# Fitting a helical minibinder to a MerR family protein

A binder that covers exposed aromatic and aliphatic side chains must also accommodate the charged groups around them. That was the problem posed by this site on a MerR HTH family regulatory protein from Rhodospirillaceae, where helix and adjoining loops mix greasy and acidic residues. All structures and outcomes described here were computed, and none was verified by experiment.

The target sequence, possibly a single domain of the protein: MTAKPSYPAIVVSAVTGIPRNTLNSWIHRGCIPGTSETVAGRARTFSFADIVSLACIAELVNCGVSIRVAAEIFSRQDLRSWIDVHQEYEEAGLPEEPFYVSIIKARDTEGRDYVDFALMYNAAELQAEVAARRLAVILDVSAIRRETAEKLRGA

The starting 64-residue binder: SKLEELRARFRAAQEEKIALQDALDPNNPIKLSPEEKAAIQKRKAEVDALRAKIIQEMADELSK

Computed backbone of the complex, before any changes:
């Protein structure tokens, strides 16, 4: 990886479909990674993983997941690192494997409900997750990564 | 298959990289000595080199 491009908010808005005022509101509220940076007079920039994460957040919000839950999940460094891995596969000409995230209601050892998530790297893991849950929101992150990369290339 | 084996090795290397990144995160409540930080940075560089090697091996396998 010799260079990692960065993107301005106008490109992010166009690629993800998030309106500029919504994106700005999420940043202002501190829901999005990097929002602790105050950028008076400087344009904020976004990494590729930031854009894919925002696209995933937008999909979840459109399905009724709260912005706070969606952003908490997709601000995680491990998810962002895996997004970058799948981009590395494409850049190396390697076949991309599936990458899914499920969002579920789970119970702790005290019986209390919380929102949790799981990563799935193939169809067998997805099938097992579907079989184990009565209800889950499942996101195809590799598909969103591919769509984001294609839009950024201007194809 | 050979490609599946290489992908499993890459996944293991990536999981180690993530763990090393988490250990170096300034928000991590576990404080590290300068020696511990240096050792983790060194291991992270070794893991990055291993990741690059495995990617090349996967690309080579597909060219056969």
């Amino acid at each position: 990886m010799t260079a990692k491009p960065s993107y301005p908010a106008i490109v992010v808005s166009a690629v993800t479909g998030i309106p500029r005022n919504t994106l700005n509101s999420w940043i202002h509220r501190g829901c999005i990674p990097g929002t602790s940076e105050t950028v008076a007079g400087r344009a904020r920039t976004f990494s590729f993983a930031d854009i894919v994460s925002l696209a995933c957040i937008a999909e979840l919000v459109n399905c009724g997941v709260s912005i706070r839950v969606a952003a908490e999940i997709f601000s995680r460094q491990d998810l962002r690192s895996w997004i970058d891995v799948h981009q590395e596969y494409e850049e190396a000409g390697l076949p991309e494997e599936p990458f899914y995230v499920s969002i579920i209601k789970a119970r702790d050892t005290e019986g209390r409900d919380y929102v949790d998530f799981a990563l799935m790297y193939n169809a067998a893991e997805l099938q097992a997750e579907v079989a184990a849950r009565r209800l889950a929101v499942i996101l195809d992150v590799s598909a969103i990564r591919r769509e984001t990369a294609e839009k950024l290339r201007g194809a | 298959s050979k490609l599946e084996e290489l992908r499993a090795r890459f996944r293991a290397a990536q999981e180690e990289k993530i763990a090393l990144q988490d250990a170096l995160d300034p928000n991590n409540p576990i404080k590290l000595s300068p020696e511990e930080k240096a050792a983790i940075q060194k291991r992270k560089a070794e893991v990055d080199a291993l990741r690059a090697k495995i990617i090349q091996e996967m690309a080579d396998e597909l060219s056969k």

Both binder helices lay against the site. Every mutation was made in the binder, and each mutant was built from, and compared with, the best design so far.

## The second helix and the target's loop

The first mutant was A59P+L62K. Ala59 had grazed target Ala92 and Leu94, while Leu62 rested on target Leu94 and Pro95. In the prediction, the pair looked like a large step backward and was dropped. No reliable binding arrangement emerged. Proline disrupts helices and lysine brings charge to a greasy patch, so either could have been responsible.

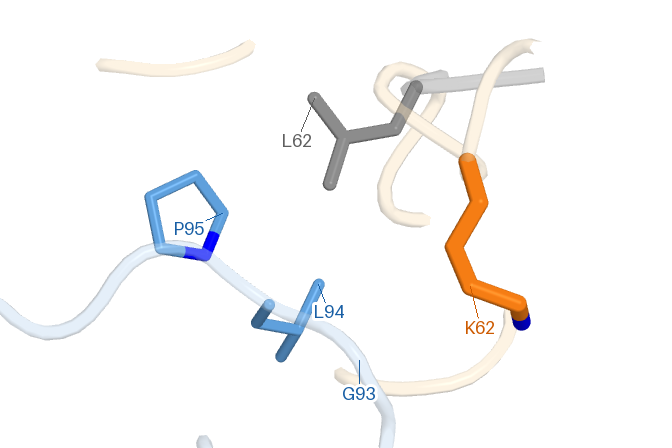
L62K laid onto the earlier design's pose near target Gly93, Leu94 and Pro95, with the old side chain gray, the new one orange and target residues blue. Here and below, any dashes link polar atoms that lie close in one sampled model; the text follows the consensus of the predictions, so the two can differ.

R51L replaced an arginine that formed a salt bridge with target Glu88. With this mutation, predicted binding weakened sharply, and Arg51 stayed. The model could no longer place the binder with confidence, perhaps because leucine offered nothing to the nearby carboxylate.

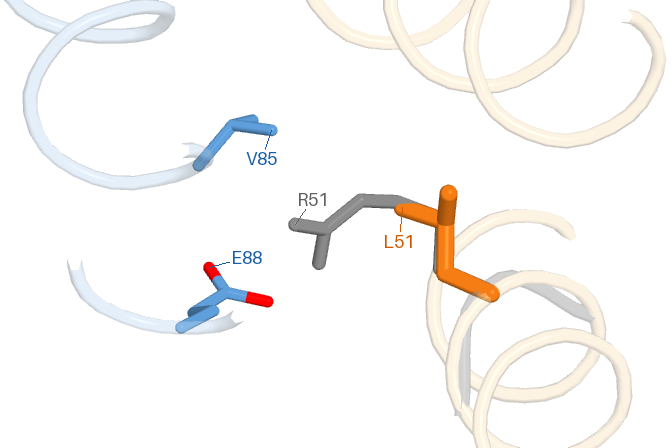
R51L laid onto the earlier design's pose, with target Val85 and Glu88.

## The first helix and its aromatic neighbors

R7Y changed an arginine that lay against target Glu97, formed a salt bridge with it and hydrogen-bonded to the backbone of target Pro95. The mutant was predicted to be the stronger binder and became the best design so far. Tyr7 kept the backbone bond and the contact with Glu97, and also reached target Tyr89. The added aromatic packing apparently outweighed the lost salt bridge.

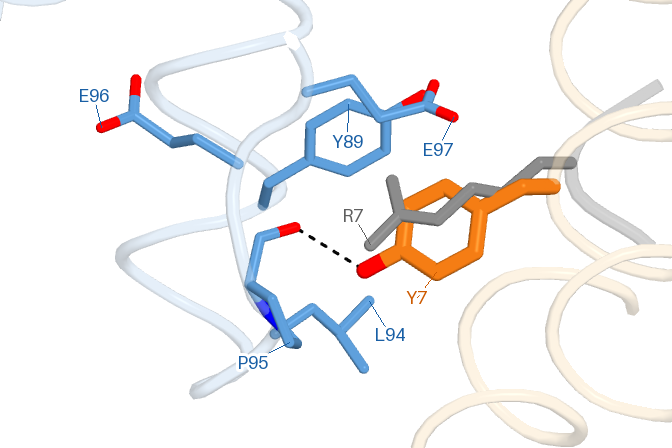
R7Y with target Tyr89, Pro95 and Glu97.

Q14H+A59V altered both helices. Gln14 had hydrogen-bonded to target Ser81 and leaned on target Trp82 and Val85, while Ala59 just reached target Leu94. The model showed an improvement, and both mutations were carried forward. His14 preserved the glutamine's interactions and fitted closely against Ser81, and Val59 settled onto Leu94. Binder Glu15 gained contact with Trp82, although binder Ile18 left Ser81 and binder Gln21 lost a hydrogen bond to target Gln77. Closer packing at either position could explain the gain.

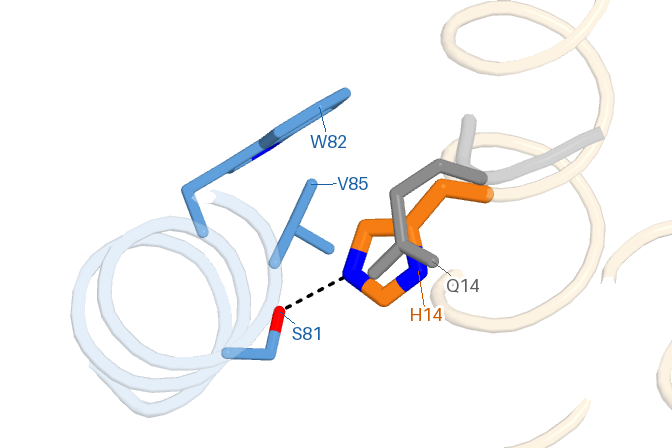
Q14H with target Ser81, Trp82 and Val85.

## The middle of the second helix

R51K exchanged the salt-bridge partner of target Glu88 for another basic residue. Predicted binding improved, and the lysine was kept. Lys51 made no steady contact with the target, but binder Ile55 now lay against Glu88. The salt bridge was therefore dispensable. Given the leucine result, a positive charge near this acidic surface may have been what mattered.

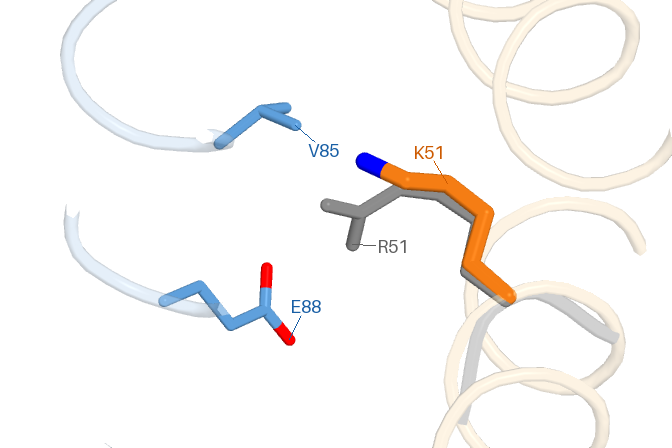
R51K with target Val85 and Glu88.

M58I replaced a methionine that lay against target Leu94. This mutant was computed to be a far weaker binder and was set aside. It had no dependable docked structure. Isoleucine is also hydrophobic, but it is shorter and branches beside the backbone, so it probably could not follow methionine's flexible path to the loop.

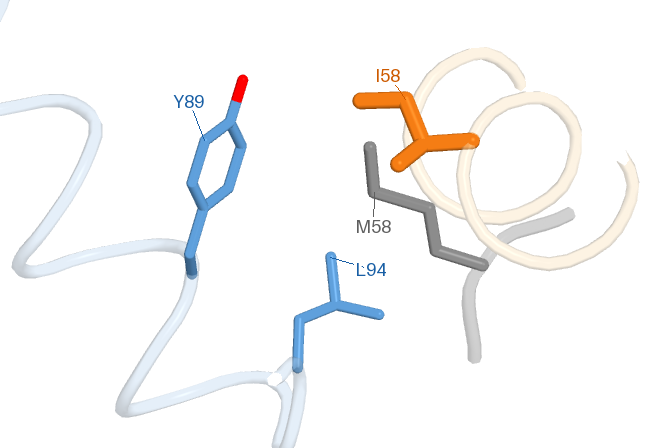
M58I with target Tyr89 and Leu94.

## Around Trp82 and the target's loop

In Y7H+E15F, the outgoing tyrosine had touched target Tyr89 and Glu97 and bonded to the target Pro95 backbone, and the glutamate had touched target Trp82. The combination looked like a major setback in the model and was not retained. His7 lost the backbone bond, while Phe15 spread across target Asp78, Trp82 and Tyr121. Binder Leu3 and Phe10 gained contact with Pro95 and Trp82, respectively, but binder Ile18 left Trp82 and binder Ile55 left target Glu88. Either the smaller ring or the bulky newcomer may have unsettled the fit.

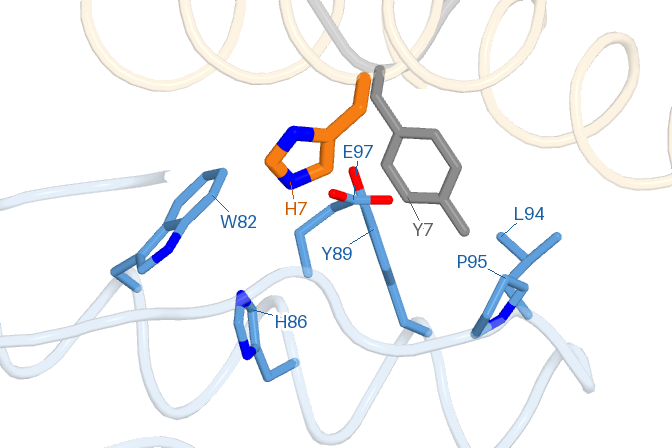
Y7H with target Tyr89, Pro95 and Glu97.

I18W enlarged a side chain seated against target Asp78 and Trp82. Predicted binding fell steeply, so Ile18 remained. Trp18 touched target Gln77, Asp78 and Ser81, even hydrogen-bonding to the serine, but missed Trp82. Binder Glu15 also lost Trp82, and binder Ile55 lost target Glu88. The indole seemed too large for the isoleucine's place.

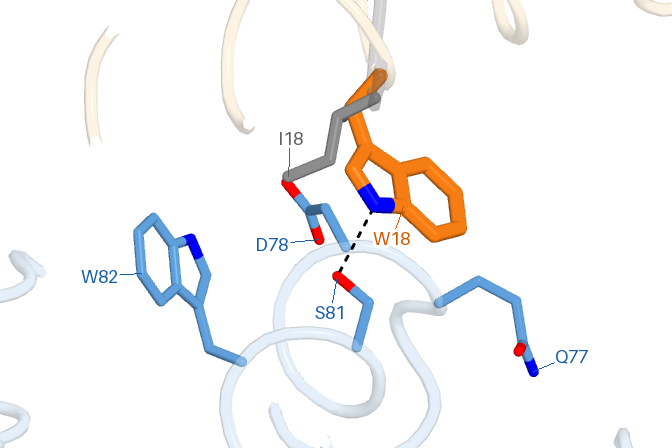
I18W with target Gln77, Asp78, Ser81 and Trp82.

M58V+L62Y changed the methionine on target Leu94 and the leucine on target Leu94 and Pro95. The mutant was expected to bind much more weakly and was discarded. Its position on the target was left uncertain. Valine shares isoleucine's branching and short reach, which may have sufficed, although the tyrosine's effect could not be separated.

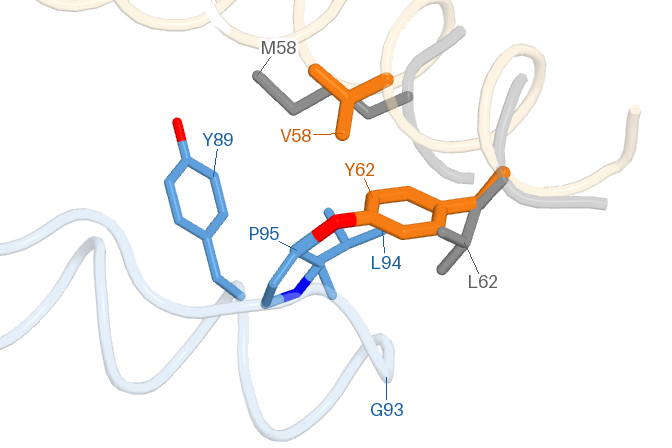
M58V+L62Y with target Tyr89, Gly93, Leu94 and Pro95.

## The surface around Tyr89

Y7F+F10H removed the hydroxyl from Tyr7, which bonded to the target Pro95 backbone and touched target Tyr89 and Glu97. It also replaced Phe10, which covered target Val85 and Tyr89. The pair emerged as a predicted improvement and became the best design so far. Phe7 traded the hydrogen bond for packing against Pro95 and kept its other neighbors. His10 retained the phenylalanine's contacts and added a hydrogen bond to Tyr89. Binder Leu3 reached Pro95, while binder Val59 eased away from target Leu94. Either ring may have suited its surroundings better.

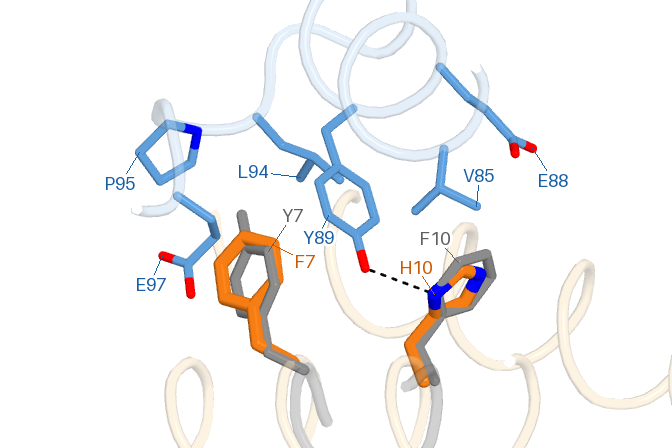
Y7F+F10H with target Val85, Tyr89, Pro95 and Glu97.

V59A trimmed a valine that now only brushed target Ala92 and Leu94. Modelled binding weakened, and the valine stayed. Ala59 kept just a faint contact with Leu94. A little hydrophobic bulk seemed useful here, suggesting that valine had contributed to the earlier gain from Q14H+A59V.

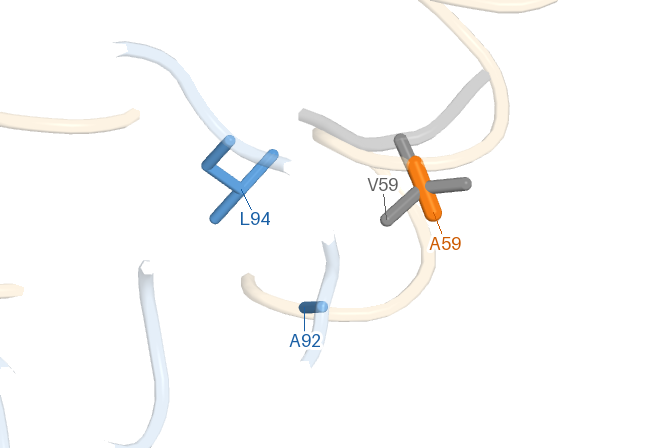
V59A with target Ala92 and Leu94.

H10F reverted the histidine that touched target Val85 and Tyr89 and hydrogen-bonded to the latter. The revertant was the weaker binder in the prediction, so His10 was retained. Phe10 covered the same residues but could not form the bond. This isolated a benefit of histidine, most likely its polar link to the tyrosine.

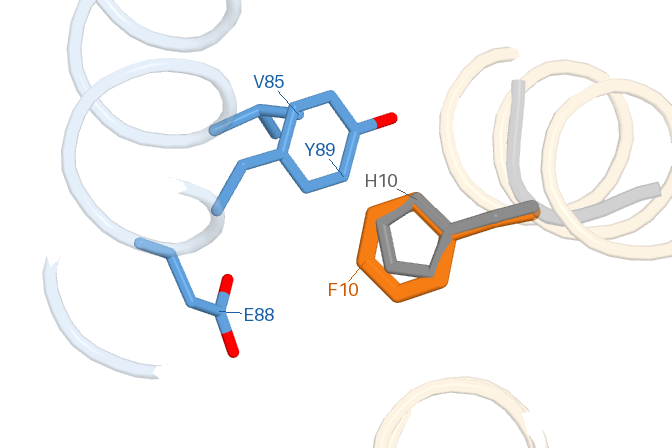
H10F with target Val85, Glu88 and Tyr89.

## The rim of the interface

K51M removed the charge from a lysine that merely skimmed target Val85. The computed result was a large step backward, and Lys51 stayed. Met51 skimmed Val85 too, so local contacts did not explain the loss. Farther away, binder Val59 gained contact with target Leu94, while binder Glu15 and Ile18 lost target Trp82. Leucine and methionine had both fared badly here, consistent with a preference for positive charge.

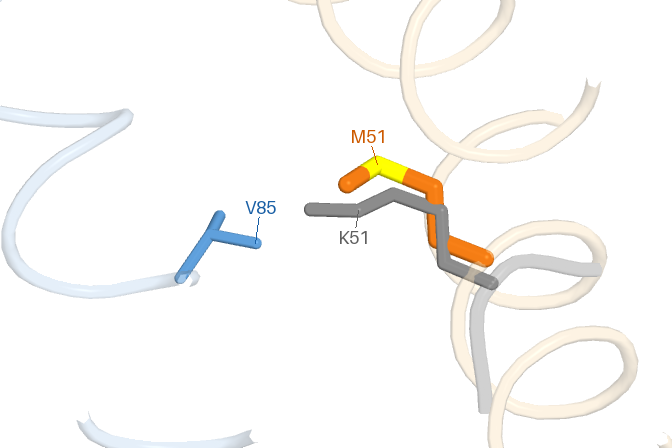
K51M with target Val85.

F7R restored the starting residue in place of a ring lying against target Tyr89, Pro95 and Glu97. Binding was predicted to weaken, and Phe7 was kept. Arg7 recovered its Glu97 salt bridge and Pro95 backbone bond but did not reach Tyr89. Again, aromatic packing appeared to be worth more than these polar interactions, which must compete with water.

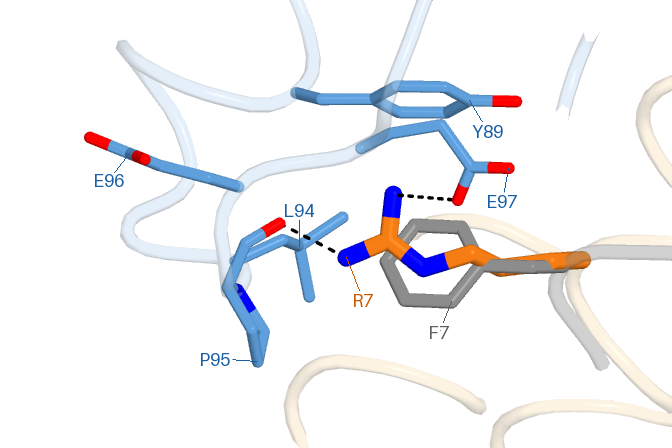
F7R with target Tyr89, Pro95 and Glu97.

V59L lengthened the side chain at the fringe of target Ala92 and Leu94. The mutant was predicted to be neither stronger nor weaker, and Val59 remained. Leu59 and binder Ile55 both made firm contact with Leu94, to no evident advantage. Valine apparently supplied all the bulk that was useful.

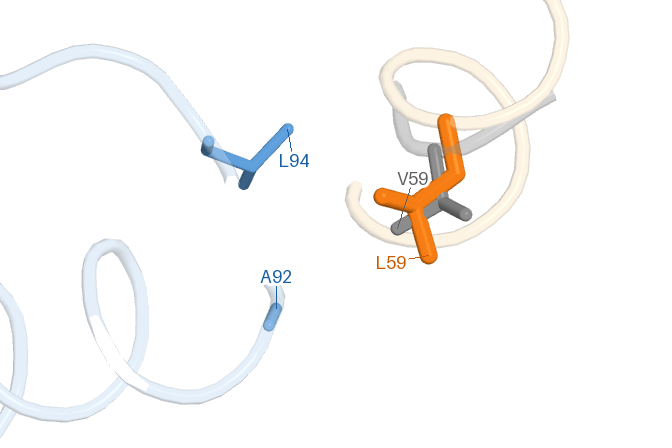
V59L with target Ala92 and Leu94.

## Contacts with Pro95 and Asp78

F7L+L62F moved an aromatic ring from one helix to the other. Phe7 had touched target Tyr89, Pro95 and Glu97, and Leu62 had touched target Leu94 and Pro95. The model judged the exchange a step backward, and it was not adopted. Leu7 lost Pro95, while Phe62 kept the leucine's partners and added target Gly93. Binder Val59 also closed on Leu94. These additions seemingly could not make up for the missing ring at position 7.

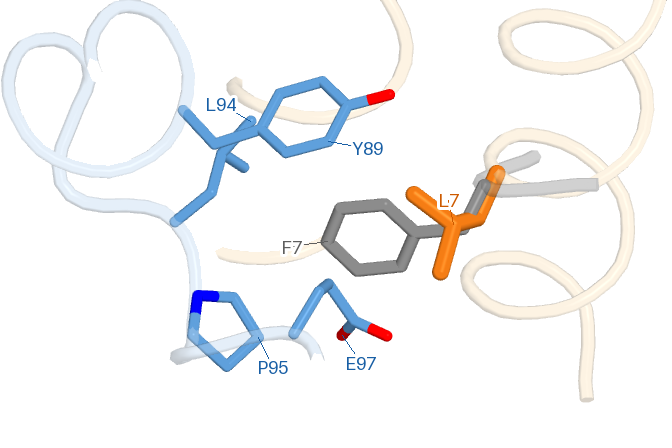
F7L with target Tyr89, Leu94, Pro95 and Glu97.

F7L was then made alone, removing the same ring from target Tyr89, Pro95 and Glu97. Predicted binding dropped sharply, and Phe7 stayed. Leu7 again held Tyr89 and Glu97 but missed Pro95, suggesting that hydrophobicity could not substitute for a broad, flat face. The milder loss in the double mutant hinted that Phe62 had partly compensated, though L62F was never tested by itself.

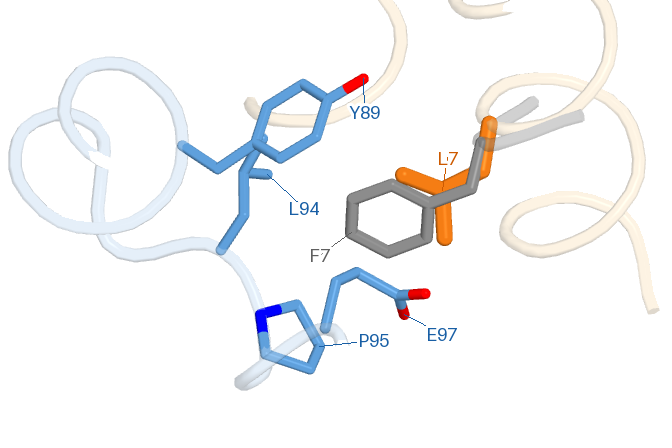
F7L with target Tyr89, Pro95 and Glu97.

I18R put a positive charge in place of the isoleucine against target Asp78 and Trp82. The mutant was computed to be a much weaker binder and was rejected. Arg18 touched target Gln77 and Asp78 without forming a salt bridge, and both it and binder Glu15 lost Trp82. As with tryptophan, a larger side chain seemed to disturb the packing around Trp82.

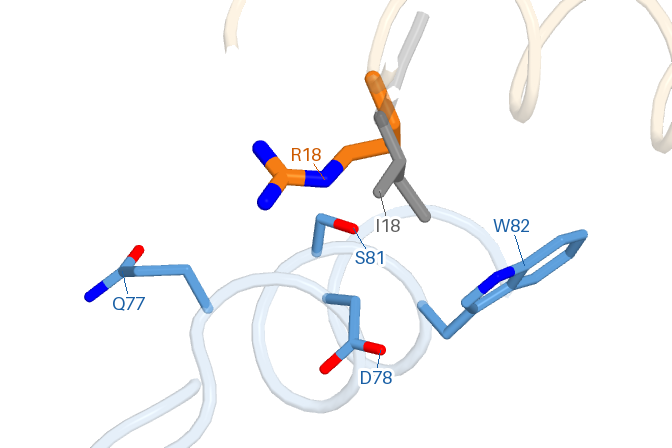
I18R with target Gln77, Asp78, Ser81 and Trp82.

## The assembled interface

The best design overall came from the Y7F+F10H mutant and differed from the start by R7F+F10H+Q14H+R51K+A59V. It was predicted to bind far better than the starting design, with a confidently modelled interface.

Its sequence: SKLEELFARHRAAHEEKIALQDALDPNNPIKLSPEEKAAIQKRKAEVDALKAKIIQEMVDELSK

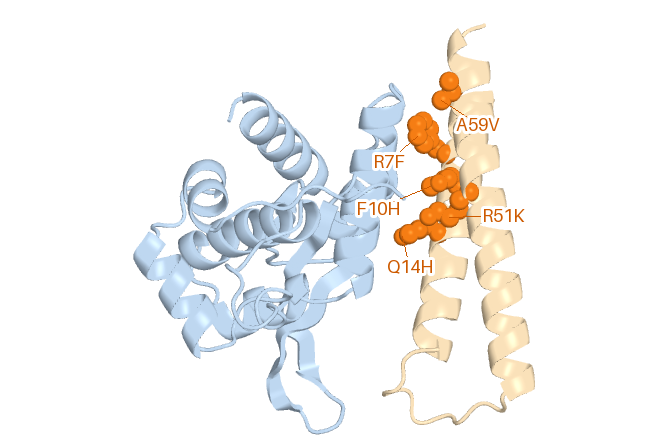
The final complex, with the target pale blue, the binder pale orange and side chains that differ from the start as orange spheres.

## What the target asks of a binder

On the binder's first helix, the predictions favored a phenyl ring at position 7, spanning target Tyr89, Pro95 and Glu97, over arginine or leucine. Position 10 did best with histidine, which could both cover and hydrogen-bond to Tyr89. Compact, hydrophobic Ile18 suited target Trp82, which was also flanked by binder Arg11, His14 and Glu15. His14 bonded to target Ser81, although its benefit was never isolated.

On the second helix, the predictions favored flexible methionine at position 58, against target Tyr89 and Leu94, with Ile55 and Leu62 extending the greasy surface. Position 59 preferred valine or leucine to alanine. Position 51 favored a positive charge, especially lysine, even without a salt bridge.

The predictions argued against hydrophobic residues at binder position 51, β-branched residues at 58, and large or charged residues at 18. Proline at 59, lysine or tyrosine at 62, histidine at 7 and phenylalanine at 15 remained suspect, having appeared only in double mutants that fared poorly. New contacts alone did not ensure a predicted gain, particularly when they came at the expense of packing against target Trp82 or Pro95.